# A nanobody at the helical face of an acyl-CoA thioesterase

An aspartate on a helix of the target, an acyl-CoA thioesterase from Sphingomonadaceae, offered a charged hydrogen-bonding partner right beside a patch of nonpolar side chains. The starting nanobody was modelled with its CDR3 loop across both. All structures here were computed, and each change in binding reflects how a prediction model judged the variant's interface, not a measurement.

Target sequence: MTAEFAHFHSFRVRFAEVDAQAVVFNSRYLEYADIVLTEFMRAADVPILGPDSFEMHVVQANVQYRQPLRLDDAVEGWMRIDRIGRSSIAFEVELRPAGTAMASAVIVLHYVHVDLATGKSAEIPPMIRARLESCPAGR

Starting nanobody: EVQLVESGGGLVQPGRSLTLSCAASGSTYTYVIEGWYRQAPGKQRELVAAILGEQTAYADSVKGRFTISRDNAKNSIYLQMNSLRPEDTALYYCARKRVFIGGPRYWGQGTQVTVSS

Modelled complex:
Amino acid sequence: MTAEFAHFHSFRVRFAEVDAQAVVFNSRYLEYADIVLTEFMRAADVPILGPDSFEMHVVQANVQYRQPLRLDDAVEGWMRIDRIGRSSIAFEVELRPAGTAMASAVIVLHYVHVDLATGKSAEIPPMIRARLESCPAGR
Amino acid sequence: EVQLVESGGGLVQPGRSLTLSCAASGSTYTYVIEGWYRQAPGKQRELVAAILGEQTAYADSVKGRFTISRDNAKNSIYLQMNSLRPEDTALYYCARKRVFIGGPRYWGQGTQVTVSS
């Protein structure tokens, strides 16, 4: 069973995000992915701020830069859960020019849930897993 | 490397107010969770307040008394602490982390707040 991409965030590329040629700095792509994931977590009712926040640590990030993003581009952030294991999650984020299904960038992020008390990987709490798996797809 | 410097701690009487400041330097990544934590003697460090963009969260013990805010131009966060109580006595730390992509949370060295008559 393959999860479908859903839309979670829209934004316009801003001046502070581009170089002198008005092209987005490569490091900004991971920040965009963070914002998309944050909106997904809100839609799934997974807390990311405050005492009860769900903690994940990134272990790998892969970015495919297909087309440059430029100042004033209207961009949609689409994502899906690629895989969810016992303690690990892989997300796939697509940054798409508004109104198209063609991704300018594809970002795959691998995370591990960590118990802060032990500093070791830990099983994703059942309630959090249920929320991640049942999120309405954000359409 | 991110450097975090707290200030504004001190000795105050119960019922009074203090404002803590935390200035960050060395980082250009701007989508971060920032927060205040505190550690009283013999206790574990606990979250006091956190901010991400316009969203805030607070520990139950400080809701209505403490307010976290951010000044983007100064790359700084603040903790306004009103109606201080003896149980608010602790070493207060600011912390910063990227939401999901960054590594570990970065910590300041802390500033002492002591509330006693």
């Amino acid at each position: 069973m393959t999860a479908e991409f859903a839309h979670f965030h829209s934004f316009r590329v801003r001046f502070a995000e581009v170089d002198a040629q008005a092209v987005v700095f490569n490091s900004r792509y991971l920040e965009y992915a963070d914002i998309v994931l944050t909106e997904f977590m809100r839609a799934a009712d997974v807390p990311i701020l405050g005492p009860d926040s769900f903690e994940m640590h990134v272990v790998q990030a892969n970015v495919q830069y297909r087309q440059p993003l430029r100042l004033d581009d209207a961009v949609e952030g689409w994502m899906r859960i690629d895989r969810i294991g016992r303690s690990s999650i892989a997300f796939e984020v697509e940054l798409r020019p508004a109104g198209t299904a063609m991704a300018s960038a594809v970002i795959v992020l691998h995370y591990v849930h960590v118990d802060l008390a032990t500093g070791k990987s830990a099983e994703i709490p059942p309630m959090i897993r249920a929320r991640l798996e049942s999120c309405p797809a954000g359409r | 490397e991110v450097q975090l410097v707290e200030s504004g701690g001190g000795l105050v009487q119960p019922g009074r107010s203090l404002t803590l400041s935390c200035a960050a330097s060395g980082s250009t990544y701007t989508y971060v969770i920032e927060g205040w934590y505190r550690q009283a003697p013999g206790k574990q460090r606990e979250l006091v307040a956190a901010i991400l963009g316009e969203q805030t969260a607070y520990a139950d013990s400080v809701k209505g008394r403490f307010t976290i805010s951010r000044d983007n131009a100064k790359n700084s966060i603040y903790l306004q602490m009103n109606s201080l109580r003896p149980e608010d006595t602790a070493l207060y730390y600011c912390a910063r982390k990227r939401v999901f992509i960054g590594g570990p949370r970065y910590w300041g060295q802390g500033t002492q707040v002591t509330v006693s008559s």

Numbering is sequential along each chain, not by an antibody scheme. Binder Phe100 and Ile101 made backbone hydrogen bonds to that aspartate, Asp34. Binder Tyr31 lay along the same helix, while CDR2 gathered around target Leu49. Each round made replacements in the reference, the best nanobody up to that point.

## Round 1: I101L

The CDR3 replacement I101L left predicted binding essentially unchanged and was not kept. Leucine packed against target Leu30 and Asp34 as its isomer had, but without the backbone hydrogen bond to Asp34. Binder Thr30 and Tyr31 also lost their hydrogen bonds to target Glu31, which suggests that these bonds were dispensable.

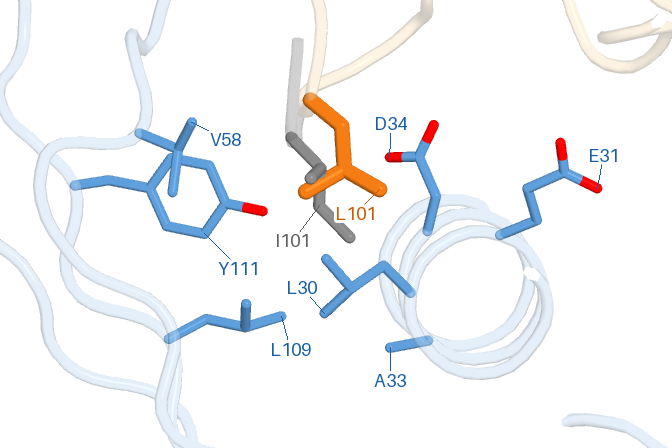
I101L, with the old side chain gray, the new one orange, and target residues including Leu30, Asp34 and Val58 blue. In every panel, a dashed line is a polar contact in that particular model; a bond that most other predictions lack is treated as absent in the text.

## Round 2: F100S and G102L

With F100S and G102L in CDR3, predicted affinity decreased. Binder Phe100 had nestled among target Leu37, Met41, Ile48, Met56 and Tyr111, while binder Gly102 had only grazed target Val58. The variant could not be placed reliably. A small, polar serine would plausibly leave that nonpolar pocket empty, although the added leucine may also have interfered.

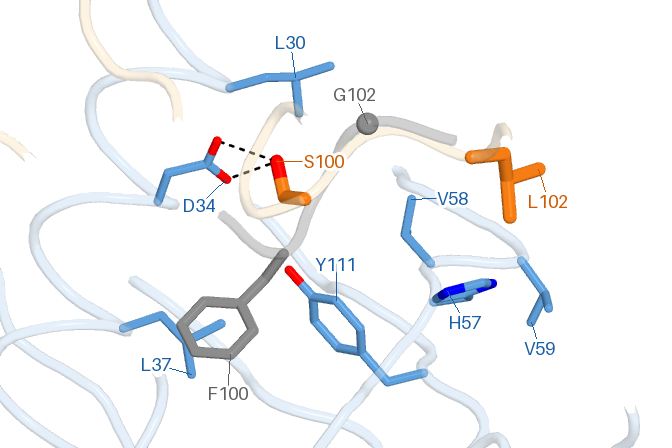
F100S and G102L near target Leu37, Val58 and Tyr111.

## Round 3: F100H and G102H

The pair F100H and G102H gave a poorer predicted binder, with no dependable bound arrangement. Histidine retained a ring at position 100, but a smaller and more polar one that may have suited the pocket less well. Because the flexible glycine was again replaced too, neither position could be blamed alone.

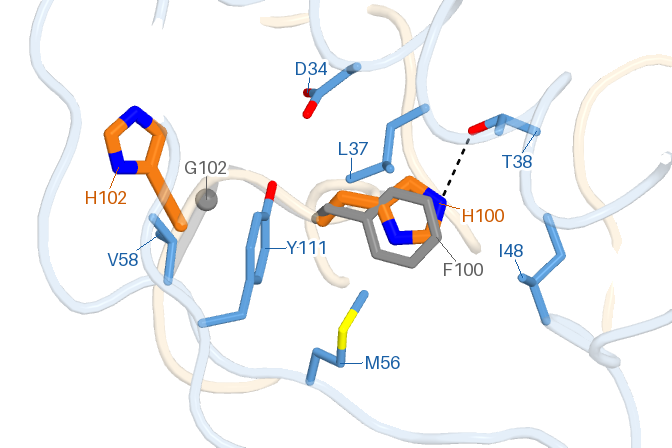
F100H and G102H near target Leu37, Ile48, Met56 and Val58.

## Round 4: L52F and V99R

Combining L52F in CDR2 with V99R in CDR3 was computed to be unfavorable. Binder Leu52 had rested on target Leu49, and binder Val99 had lightly touched target Asp34 and Thr38. Arginine might seem a natural partner for the aspartate, but no trustworthy complex emerged. Either larger side chain could have crowded the interface.

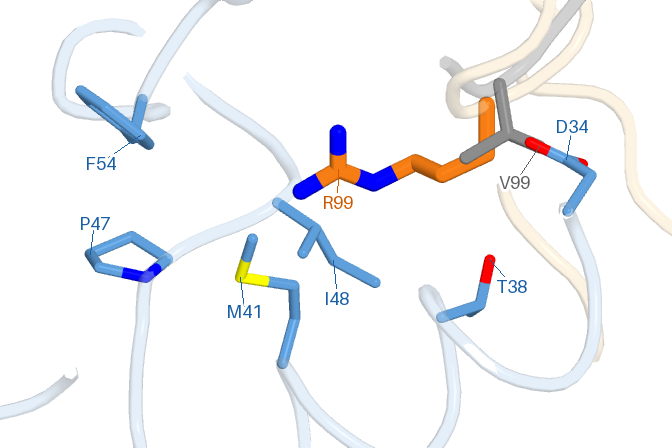
V99R near target Asp34, Thr38 and Ile48.

## Round 5: T28Q, I51V and T56V

After T28Q in CDR1 and I51V and T56V in CDR2, predicted affinity stayed about level, and the reference stood. Position 28 had no consistent target partner in either form. Positions 51 and 56 merely brushed target Leu49 before and after, so these side chains probably contributed little.

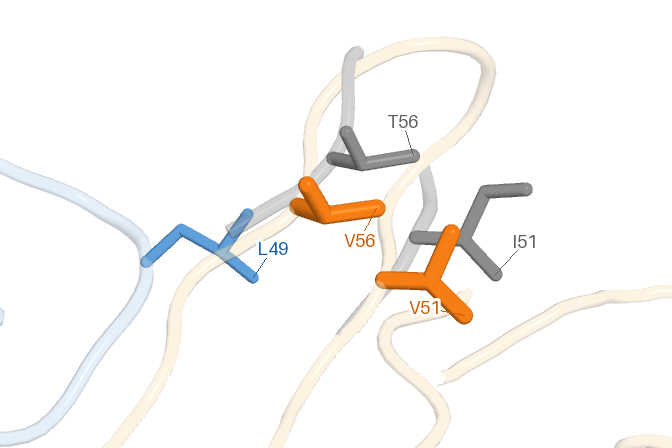
I51V and T56V near target Leu49.

## Round 6: T28S and A50L

T28S in CDR1 together with A50L in CDR2 made predicted binding weaker and left the nanobody's placement uncertain. Binder Thr28 had lacked a steady contact, whereas Ala50 had sat directly against target Leu49. Since a methyl group already reached the target there, crowding by leucine is the likelier, though unproven, explanation.

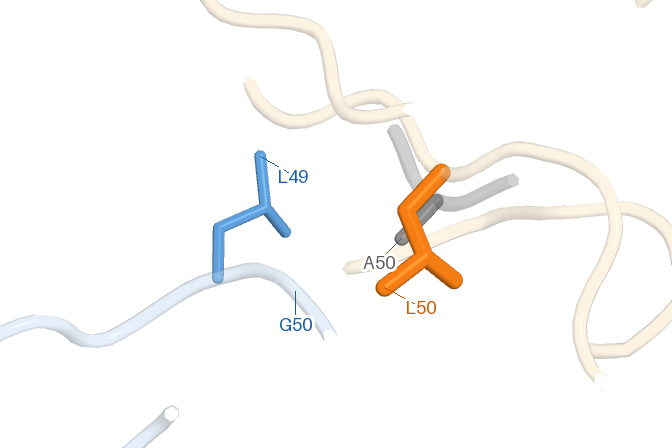
A50L near target Leu49 and Gly50.

## Round 7: Y31L and G102L

With Y31L in CDR1 and G102L in CDR3, predicted affinity decreased. Binder Tyr31 had stretched across target Glu31, Asp34, Ile35 and Thr38; the variant's contacts could not be assigned with confidence. Every variant lacking binder Gly102 had fared poorly, hinting at a need for its small size or flexibility, but each carried a second replacement.

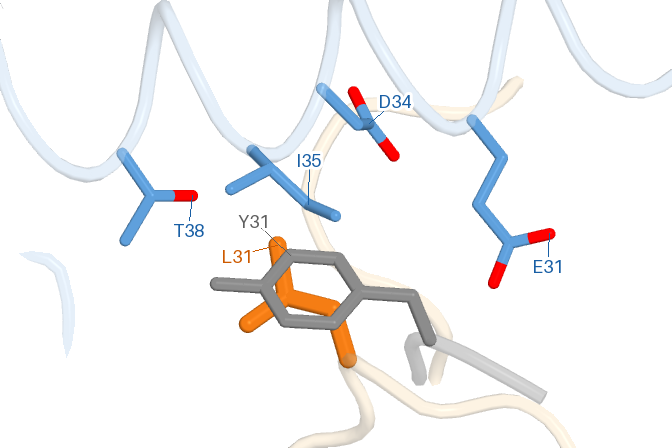
Y31L near target Glu31, Asp34, Ile35 and Thr38.

## Round 8: L52W and A59V

The CDR2 replacements L52W and A59V produced a far poorer predicted binder, for which no reliable complex was found. Binder Ala59 had scarcely reached target Pro51, while binder Leu52 had packed against target Leu49. Taken with round 4, this suggests limited room for an aromatic ring at position 52, although neither ring was tested alone.

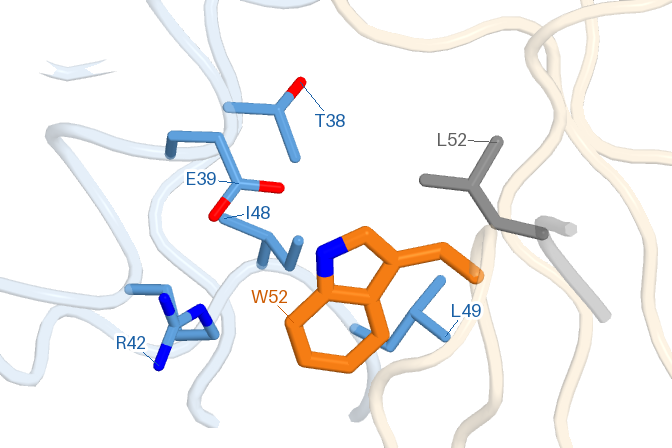
L52W near target Arg42, Ile48 and Leu49.

## Round 9: A59E

A59E in CDR2 was computed to be roughly neutral and was not carried forward. Like alanine, glutamate only skimmed target Pro51, so this peripheral position apparently tolerated a charge. Binder Lys97 gained a hydrogen bond to the backbone of target Met56, and binder Pro104 met target His57, without evident benefit.

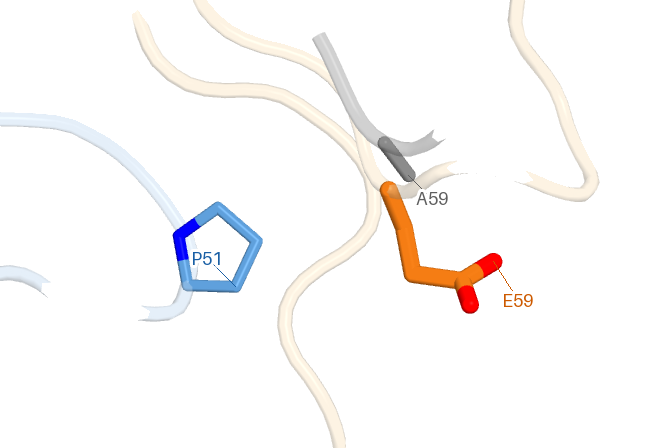
A59E near target Pro51.

## Round 10: Y31M

With Y31M in CDR1, predicted binding was much the same, and the reference remained. Methionine kept the packing against target Asp34 and Ile35 but gave up Glu31 and Thr38. The hydrogen bond from binder Thr30 to target Glu31 also disappeared, as did the salt bridge from binder Lys97 to target Glu55. The contacts do not explain why these losses cost so little.

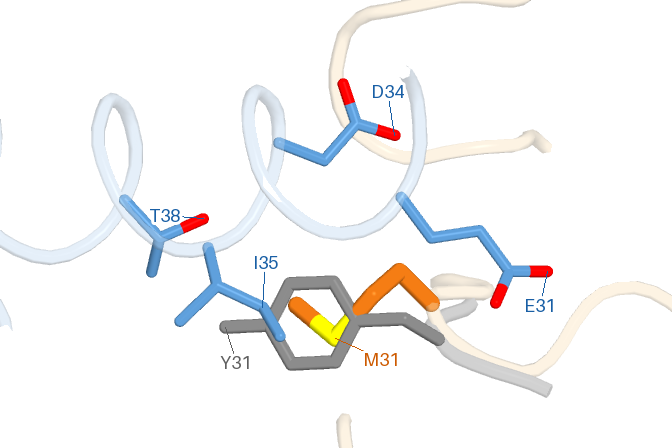
Y31M near target Glu31, Asp34, Ile35 and Thr38.

## Round 11: Y31H

With Y31H, predicted affinity increased, and the variant became the reference. Histidine gave up tyrosine's contacts with target Glu31, retained packing against Asp34, Ile35 and Thr38, and added a hydrogen bond to Thr38. A compact ring able to donate or accept a hydrogen bond seems to have suited this partly polar helix face.

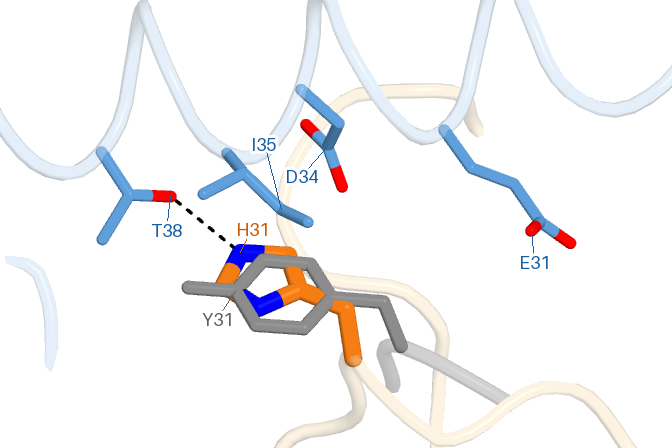
Y31H near target Glu31, Asp34, Ile35 and Thr38.

## Round 12: H31Y and V99P

The reversion H31Y, paired with V99P in CDR3, made predicted binding weaker. Tyrosine touched target Ile35 and Thr38 but lacked histidine's hydrogen bond and its contact with Asp34. Proline packed against target Asp34, which valine had only grazed. Losing histidine probably contributed, given round 11, but proline's share could not be separated.

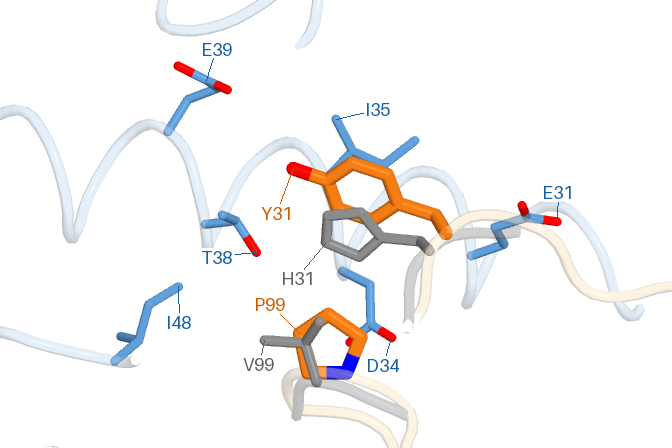
H31Y and V99P near target Asp34, Ile35 and Thr38.

## Round 13: R98P and I101L

R98P and I101L in CDR3 yielded a better predicted binder, and both were kept. Binder Arg98 had had no regular target partner, and proline just reached target Asp34. Binder Leu101 added target Val58 to the existing Leu30 and Asp34 contacts. In CDR1, His31 moved its hydrogen bond from target Thr38 to Glu39, and Thr28 gained one to target Arg14.

I101L alone had been neutral in the starting design, so proline may have helped by shaping the loop, perhaps in concert with leucine.

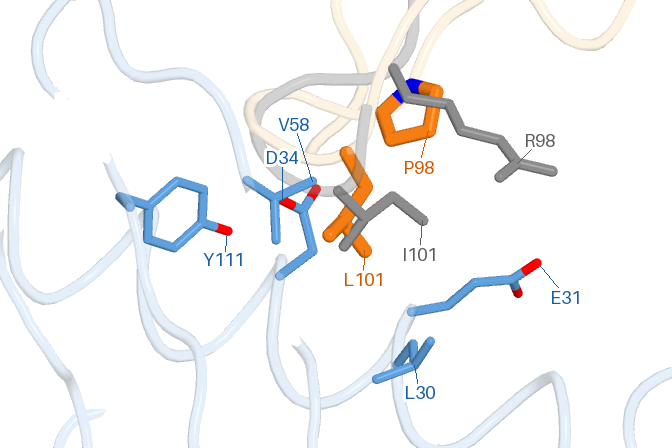
R98P and I101L near target Leu30, Asp34 and Val58.

## Round 14: S27P, E34M and G53L

S27P and E34M in CDR1, with G53L in CDR2, were computed to be favorable and entered the reference. None of the old residues had engaged the target steadily. Now binder Pro27 lay against target Ala16 and binder Leu53 against target Arg42, while binder Met34 still had no stable contact.

Binder Tyr29 gained packing against target Arg14 and Glu17 and a hydrogen bond to the latter, although some contacts lapsed, including that of binder Leu101 with target Val58. A broader footprint may explain the gain, but no single replacement can be credited.

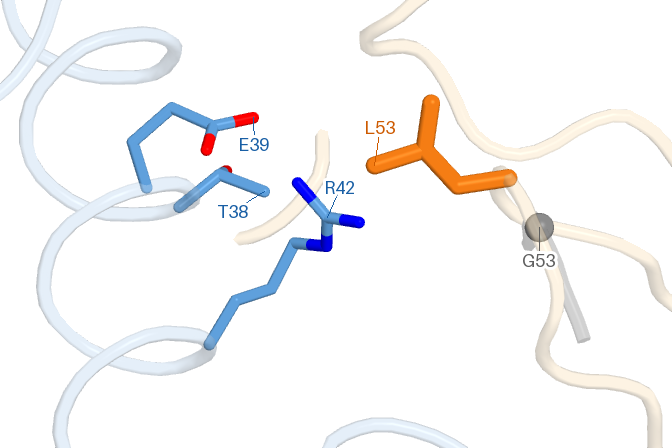
G53L near target Thr38, Glu39 and Arg42.

## Round 15: H31Y and V99P

When H31Y and V99P were applied to this reference, predicted affinity decreased sharply. Tyrosine preserved histidine's contacts, including the hydrogen bond to target Glu39, and also reached target His9. Binder Val99, however, had by now acquired a backbone hydrogen bond to target Asp34 and packing against Ile48, and proline lost both. CDR1 also lost contacts with target Arg14 and Ala16.

Proline has no backbone NH to donate, which may explain why the pair cost more here than in round 12, when there was no such bond to lose.

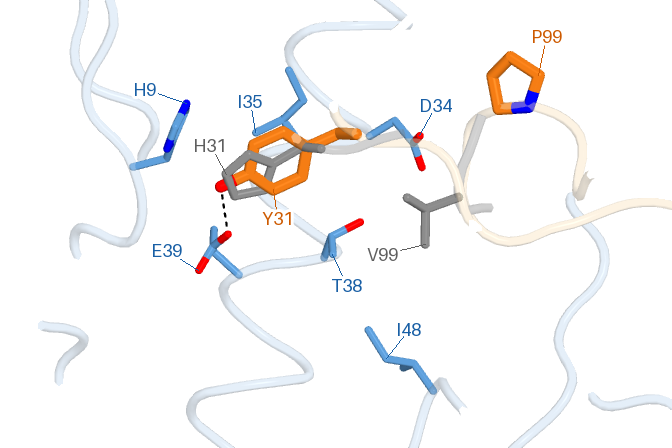
H31Y and V99P near target His9, Asp34, Glu39 and Ile48.

## Round 16: I33E and I51Y

I33E in CDR1 and I51Y in CDR2 made predicted binding much weaker. Both isoleucines had been in slight contact with target Leu49; glutamate now pressed against it, while tyrosine remained marginal. The nanobody shifted, gaining contacts with target Gly50, Pro51 and Glu55 but losing others with Arg14 and Ala16. A charge against leucine, or extra bulk within CDR2, could have driven the move.

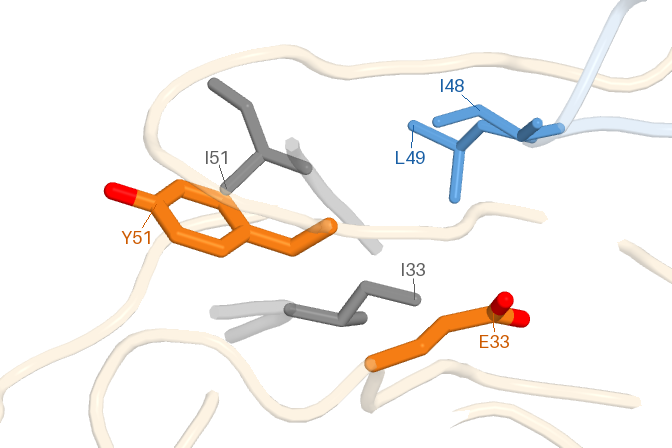
I33E and I51Y near target Ile48 and Leu49.

## The resulting design

The best design was the reference from round 14, carrying S27P, Y31H, E34M, G53L, R98P and I101L. Its predicted binding was far stronger than that of the starting nanobody, and its interface was modelled with confidence.

Final nanobody: EVQLVESGGGLVQPGRSLTLSCAASGPTYTHVIMGWYRQAPGKQRELVAAILLEQTAYADSVKGRFTISRDNAKNSIYLQMNSLRPEDTALYYCARKPVFLGGPRYWGQGTQVTVSS

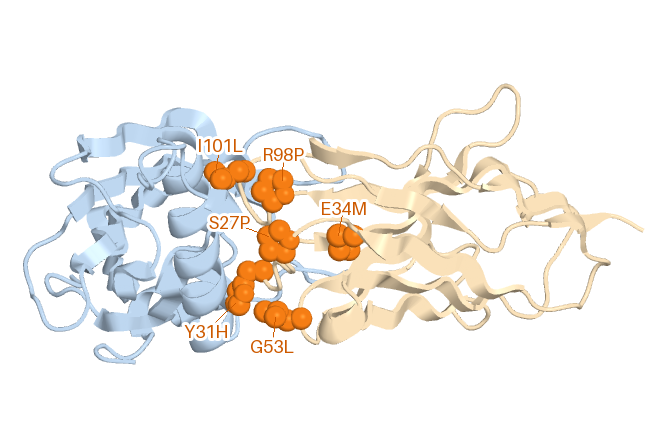
The final complex, with the target pale blue, the binder pale orange, and side chains that differ from the start as orange spheres.

## What the target wants from a binder

The predictions favored a nonpolar CDR3 anchored through its backbone. Binder Phe100 occupied the pocket around target Leu37, Met41, Ile48, Met56 and Tyr111, while the backbone at binder positions 99 and 100 bonded to target Asp34. Position 101 accepted either leucine or isoleucine against target Leu30.

In CDR1, histidine at position 31 was the only individually isolated gain, ultimately pairing with target Glu39, while binder Pro27, Thr28 and Tyr29 covered target Arg14, Ala16 and Glu17. In CDR2, the favored design kept small Ala50 and Ala57 and aliphatic Leu52 around target Leu49. Binder Gln55 bonded to that loop's backbone, and binder Leu53 and Glu54 met target Arg42 through packing and a salt bridge, respectively.

The predictions disfavored variants with polar replacements of Phe100, larger residues at binder positions 50, 52 or 102, proline or arginine at 99, or glutamate at 33 with tyrosine at 51. Each of these cautions came from combined replacements and remains tentative for any single position.